# Binder design review: 3-demethoxyubiquinol 3-hydroxylase

The target is 3-demethoxyubiquinol 3-hydroxylase from Alphaproteobacteria.

Target sequence: MHKKERNQKRNTHAMIRVDHAGESGAVQIYKGQLAVLGCSPLGDTLREMLAHEEDHLRKFDDLIRQRRVRPTFFSPLWHVGAYAVGALTAFMGEKVALACTVAVEEVIDEHYEEQKNALMQDNQDNQTAGELLQTIVHCQAEEVLHKNMALSLGAEQAVGYRALTTVIKGVSKTAIWLSKRF

Starting minibinder sequence: SEQARRMAEAKRGALRELNRKFREFAEQAEEFADDNPDDEAAQEFLRFLKRFQREFARMVDEYDREFERRAGRYDDDDNEMFMRLFRRFLRRFA

In silico complex, binder last:
Amino acid sequence: MHKKERNQKRNTHAMIRVDHAGESGAVQIYKGQLAVLGCSPLGDTLREMLAHEEDHLRKFDDLIRQRRVRPTFFSPLWHVGAYAVGALTAFMGEKVALACTVAVEEVIDEHYEEQKNALMQDNQDNQTAGELLQTIVHCQAEEVLHKNMALSLGAEQAVGYRALTTVIKGVSKTAIWLSKRF
Amino acid sequence: SEQARRMAEAKRGALRELNRKFREFAEQAEEFADDNPDDEAAQEFLRFLKRFQREFARMVDEYDREFERRAGRYDDDDNEMFMRLFRRFLRRFA
């Protein structure tokens, strides 16, 4: 295997691991929100979003297994932190929970867009990169739908919307950055 | 109202579940720190986490007491009560 091909494979595998960690975090965020809001009018909407994120997580699990990607280490801190963000924002109110969803989905959307651009630039002969690109396109489309639904349900009406979304985006981007190094 | 009661009970349950998760994580962190007594960063993190967990548990107890004091009165100011207790928790922790 040529040095260039090995580096591209390593980068693709790192993308898969980061995406798997990100989808795992999203699952925990929705689980936390449902613990507080499951019996509310939003409950069915949140359960549907959770089911989509669990499907995304399964897709990346399949990529890891089929392509022999080194599994991501899931720290208990990662899972507790994501669950806590979901539950605590839901505690602050339905609009705050929806604002959390918007912020997180926007970060994931940007993250997937960056990965798509990188995959399109570098290599078209890598079967794993091709399958990853198809998976990212599908997952990103659903993340955008989740964002738009949260907006339509009034996420921007949350008190302190801009400050809240800025903080959550900062935390989410930091978590993604750490998962790239970890 | 029935919906308000169910929401208050769900919030109480969620807060207890968070407290349990933080306690379990603190136990795991303690095991790591015990296995690495010379790791200064691990020891500092354990101290931080134990302080966080103690103050969070205190907030959960305060929430439970307020919930019981209001016995059967589930109203819209529950979010304001939580935010007041949460701000107090942050001040103590800081």
């Amino acid at each position: 295997m040529h040095k260039k091909e090995r580096n591209q494979k390593r980068n693709t595998h790192a993308m898969i691991r980061v995406d798997h960690a990100g989808e795992s975090g999203a699952v925990q965020i929705y689980k936390g929100q449902l613990a507080v809001l499951g019996c509310s009018p939003l409950g069915d909407t949140l359960r549907e979003m959770l089911a989509h994120e669990e499907d995304h997580l399964r897709k990346f699990d399949d990529l890891i297994r089929q392509r022999r990607v080194r599994p991501t280490f899931f720290s208990p801190l990662w899972h507790v932190g994501a669950y806590a963000v979901g539950a605590l924002t839901a505690f602050m109110g339905e609009k705050v929970a929806l604002a959390c969803t918007v912020a997180v989905e926007e970060v994931i959307d940007e993250h997937y867009e960056e990965q798509k651009n990188a995959l399109m630039q570098d290599n078209q002969d890598n079967q794993t990169a091709g399958e990853l690109l198809q998976t990212i396109v599908h997952c990103q489309a659903e993340e955008v739908l989740h964002k738009n639904m949260a907006l339509s349900l009034g996420a921007e009406q949350a008190v302190g919307y801009r400050a809240l979304t800025t903080v959550i985006k900062g935390v989410s981007k930091t978590a993604i950055w750490l998962s790239k190094r970890f | 109202s029935e919906q308000a009661r169910r929401m208050a009970e769900a919030k109480r349950g969620a807060l207890r579940e968070l407290n349990r998760k933080f306690r379990e994580f603190a136990e795991q962190a303690e095991e790591f720190a015990d296995d690495n007594p010379d790791d200064e960063a691990a020891q500092e993190f354990l101290r931080f986490l134990k302080r966080f967990q103690r103050e969070f548990a205190r907030m959960v107890d305060e929430y439970d007491r307020e919930f019981e004091r209001r016995a059967g009165r589930y109203d819209d100011d529950d979010n304001e009560m939580f935010m007041r207790l949460f701000r107090r928790f942050l001040r103590r922790f800081a």

All structures and outcomes here are computed predictions, plausible but not verified by measurement.

## Binder helix 1

The first design changes the binder by K21T, and predicted affinity is sharply down from the starting baseline. K21 lies against target V80 and Y83, whereas with threonine the binder cannot be placed reliably. A short, branched side chain probably lacks the reach of lysine's carbon chain, and it also suits a helix less well.

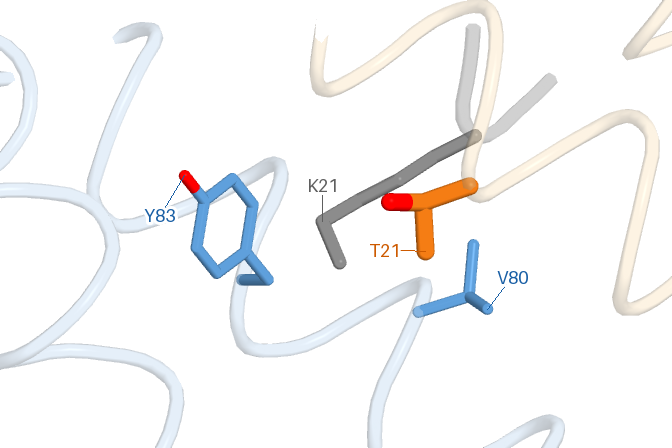
K21T beside target V80 and Y83, with the old side chain gray, the new one orange and target residues blue. Each close-up shows one of several predicted models, with close polar atoms joined by dashes; some don't hold up in repeat predictions, and the text doesn't count them.

The L18V design is predicted to bind about as well as the baseline, which stays in place. Leucine touches target Y83, A84 and L88, and the smaller valine keeps only the first two. New contacts from binder M7 to target L37 and binder A10 to target V36 may offset the loss.

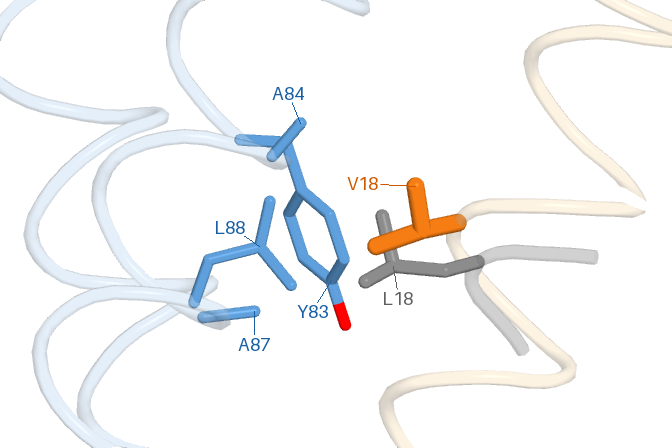
L18V with target Y83, A84, A87 and L88.

When it comes to K11M, modelled binding gets far worse. K11 rests on target V36 and F91, and the methionine design has no dependable binding position. Methionine could supply similar nonpolar contact, so the lost charge may matter, though the contacts do not show how.

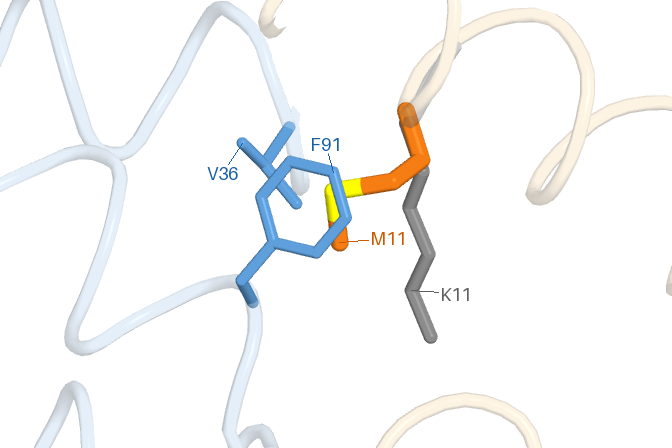
K11M laid onto the baseline's pose, with target V36 and F91.

In the A10M+F22N design, predicted recognition of the target is poorer. In the baseline, A10 grazes target A35, V36 and C39, and F22 meets target V80. With both changed, the arrangement of the complex is uncertain. Trading an aromatic ring for a polar amide is a plausible cause, but neither change is tested alone.

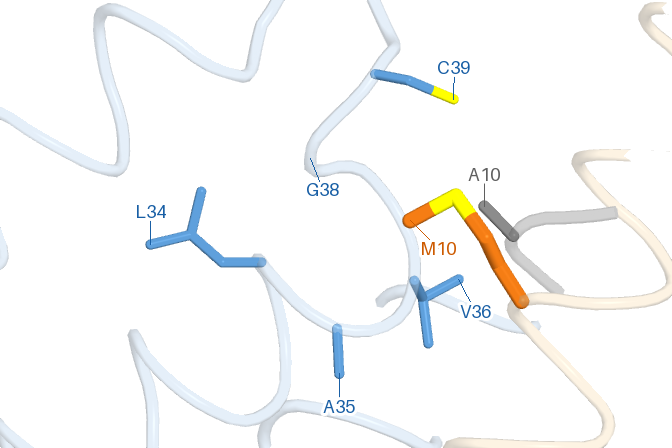
A10M with target L34, A35, V36, G38 and C39.

For Q28V, computed affinity is essentially flat, and the change is not kept. Glutamine touches target P76, while valine makes no lasting contact, which suggests that this interaction contributes little.

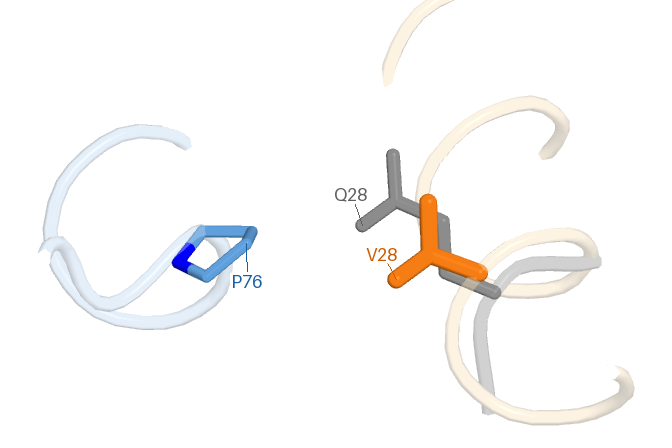
Q28V beside target P76.

The A29Q design is a better predicted binder and becomes the baseline. Neither residue at position 29 holds a contact with the target. Elsewhere, binder F22 gains target A84 and binder K21 loses target V80. A small adjustment of the helix could be responsible, but the contacts offer no direct explanation.

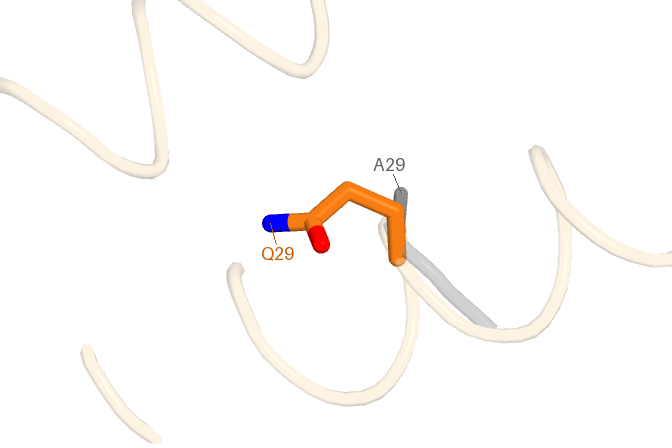
A29Q, with no target residue near enough to be drawn.

## The aromatic positions of helices 1 and 3

With K21W+F82D, binding is expected to get far worse. Baseline K21 contacts target Y83, and F82, on binder helix 3, contacts target L88 and F91. The new design yields no trustworthy complex. Tryptophan may be too bulky, and aspartate would bring a charge to a greasy surface, but their effects cannot be separated.

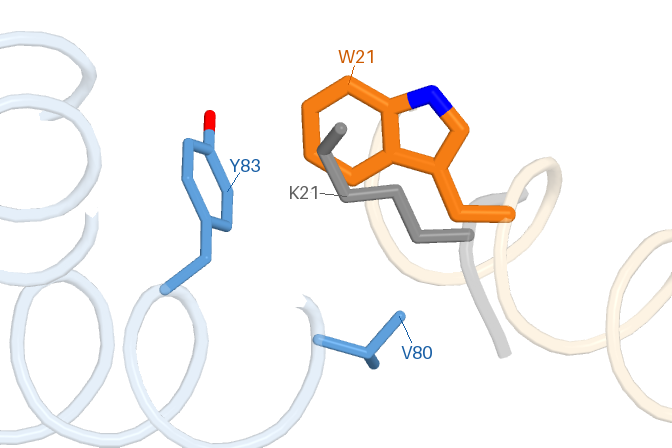
K21W laid onto the baseline's pose, with target V80 and Y83.

Modelled recognition is far poorer in the F22R+F25H design. These helix 1 phenylalanines cover a nonpolar stretch of the target, F22 on V80 and A84, and F25 on P76 and L77. Once they are replaced, the binder's placement is in doubt. That stretch probably has little to offer charged or polar groups, although either change could dominate.

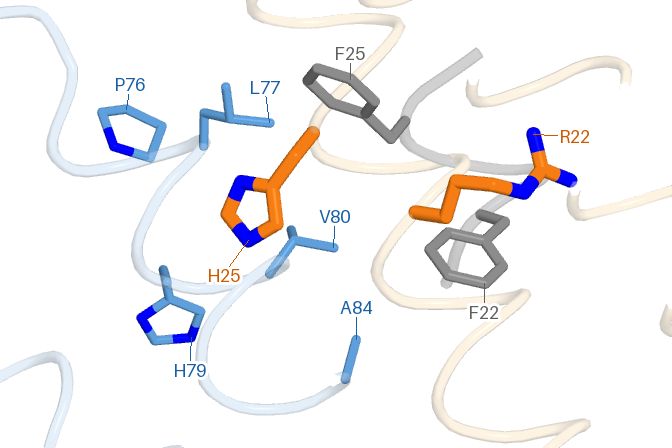
F22R+F25H with target P76, L77, H79, V80 and A84.

For F82I, predicted affinity is down. Isoleucine keeps the contact with target F91 but loses L88. Binder A10 picks up target V36 and binder F86 picks up target F91, yet the design still falls short. Being hydrophobic seems insufficient here without the reach or flat face of the ring.

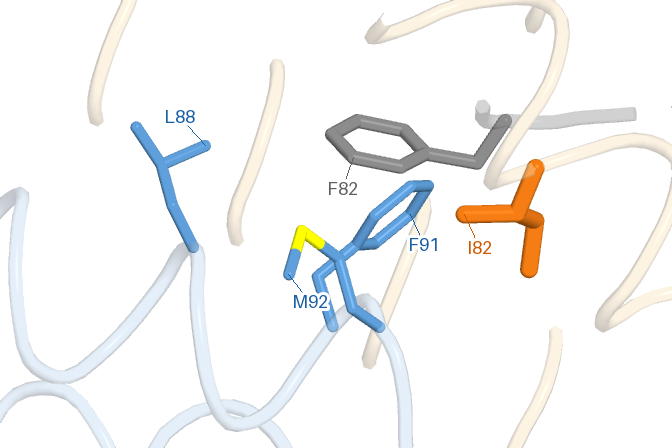
F82I with target L88, F91 and M92.

The F22Y design is computed to be a far worse binder than the baseline. Tyrosine stays on target V80 but gives up A84. Its only addition is a hydroxyl, which may be costly to bury or may push the ring out of a close fit.

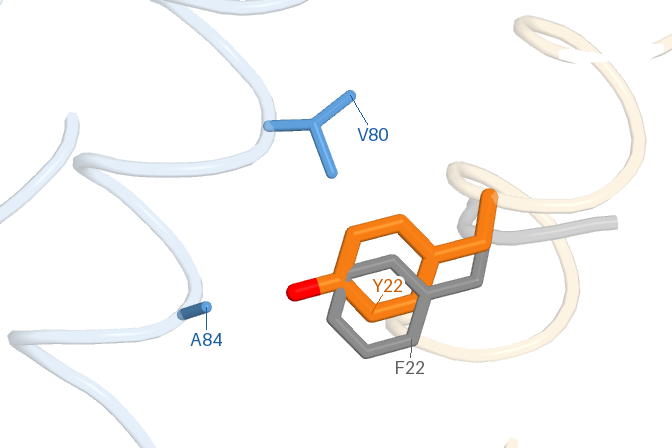
F22Y with target V80 and A84.

## Around target Y83 and the C39 loop

When it comes to E17V+F45M, predicted binding gets worse. Position 17 on binder helix 1 touches target Y83 as either glutamate or valine, and position 45 on helix 2 has no stable target contact before or after. Binder K21 even regains target V80, so the contacts leave the decline unexplained.

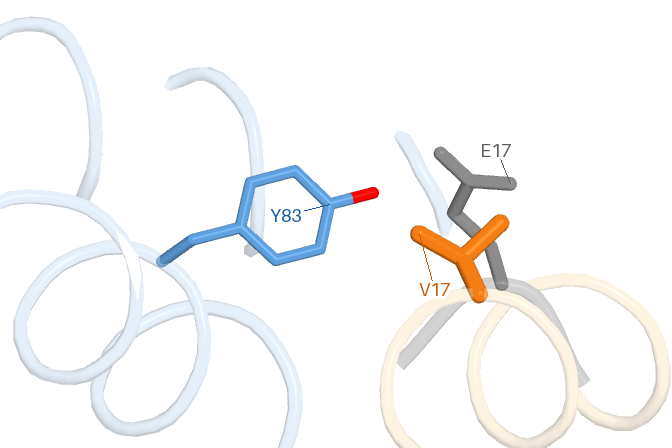
E17V beside target Y83.

In the A10G design, recognition is expected to be poorer. Alanine on binder helix 1 brushes target A35, V36 and C39, while glycine brushes only A35. Removing the methyl group probably costs a little surface contact and makes the helix less stable.

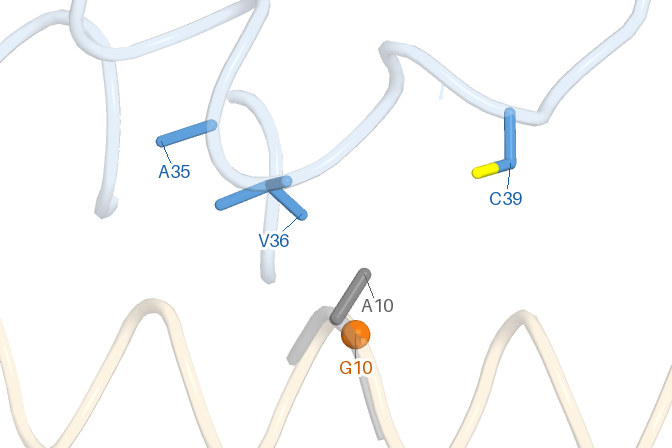
A10G with target A35, V36 and C39.

For A10Q, modelled affinity is up, and the change joins A29Q in the baseline. Where alanine made only glancing contact, glutamine fits against target A35, V36, G38 and C39 and forms hydrogen bonds to the backbone of L34, G38 and C39. A target helix gives way to a loop here, and such places often leave backbone groups free to bond. Glutamine appears to have both the length and the polar tip to use them.

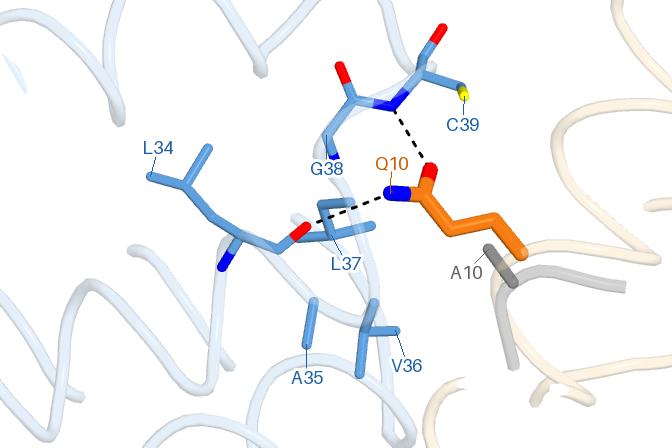
A10Q with target L34, A35, V36, L37, G38 and C39.

## Binder helices 2 and 3

The L49V+N79V design is predicted to bind better than the baseline, and both changes carry forward. Position 49 on helix 2 makes no sustained target contact with either residue. On helix 3, N79 only skims target F91, M92 and G93, whereas V79 settles against M92. Binder F25 also gains target V80. Valine is a sensible nonpolar partner for methionine, but the gain can be credited only to the pair.

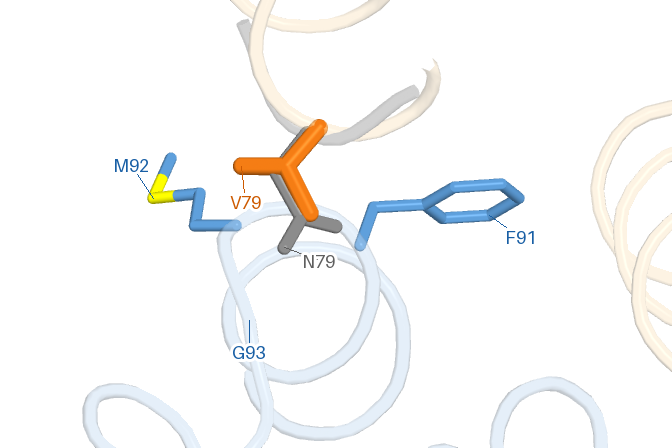
N79V with target F91, M92 and G93.

With F45Y, computed binding stays about where it is, and the baseline is unchanged. Phenylalanine has no persistent target contact, and tyrosine only just reaches target L77. The hydroxyl is probably tolerated here, unlike at position 22, because it lies at the margin of the interface.

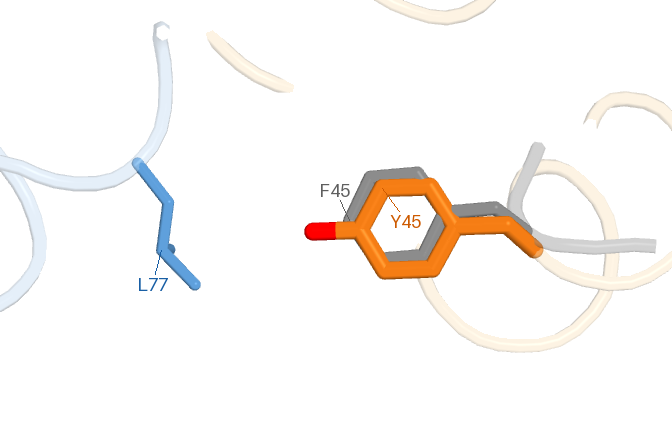
F45Y beside target L77.

In the Q3D+F86I design, predicted recognition is far poorer. Q3 on binder helix 1 forms a hydrogen bond to the backbone of target C39, and F86 on helix 3 sits against target L88 and M92. Neither replacement maintains a contact. Target F91 also loses binder A14 while gaining binder Y63. Both new side chains may be too short to reach their partners, but each one's share of the loss is unknown.

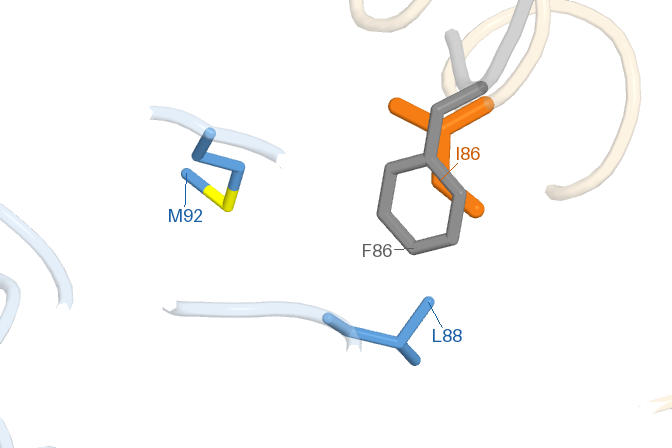
F86I with target L88 and M92.

## The interface as a whole

The best design carries A10Q+A29Q+L49V+N79V. It is predicted to bind far better than the starting design, and its interface is modelled with confidence.

Final sequence: SEQARRMAEQKRGALRELNRKFREFAEQQEEFADDNPDDEAAQEFLRFVKRFQREFARMVDEYDREFERRAGRYDDDDVEMFMRLFRRFLRRFA

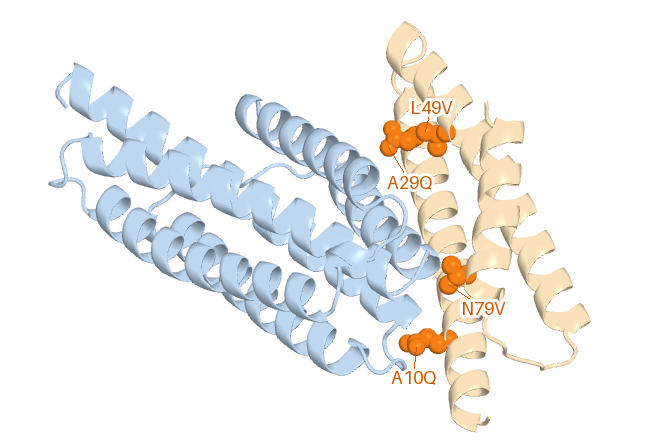
The whole final complex, with the target pale blue, the binder pale orange and side chains that differ from the start as orange spheres.

The predictions favor a binder that covers the target's nonpolar helical surface with hydrophobic side chains, especially phenylalanine. On helix 1, F22 covers target V80 and A84, and F25 covers target P76, L77 and V80. On helix 3, V79, F82, M83 and F86 together engage target L88, F91 and M92. Binder A14, L15, L18 and F56 fill out this face, and position 18 also accepts valine. The case for phenylalanine is clearest at 22 and 82, where single changes test it.

At the target loop around C39, the predictions favor polar side chains long enough to bond to the backbone, as binder Q3 and Q10 do. They also favor keeping the binder's lysines, K11 against target V36 and F91, and K21 against target Y83. Positions 28 and 45 allow some latitude, accepting valine and tyrosine respectively.

The single changes to avoid are glycine at 10, methionine at 11, threonine at 21, tyrosine at 22 and isoleucine at 82. With less certainty, the paired changes also argue against aspartate at 3 and against charged, polar or smaller replacements for the interface phenylalanines.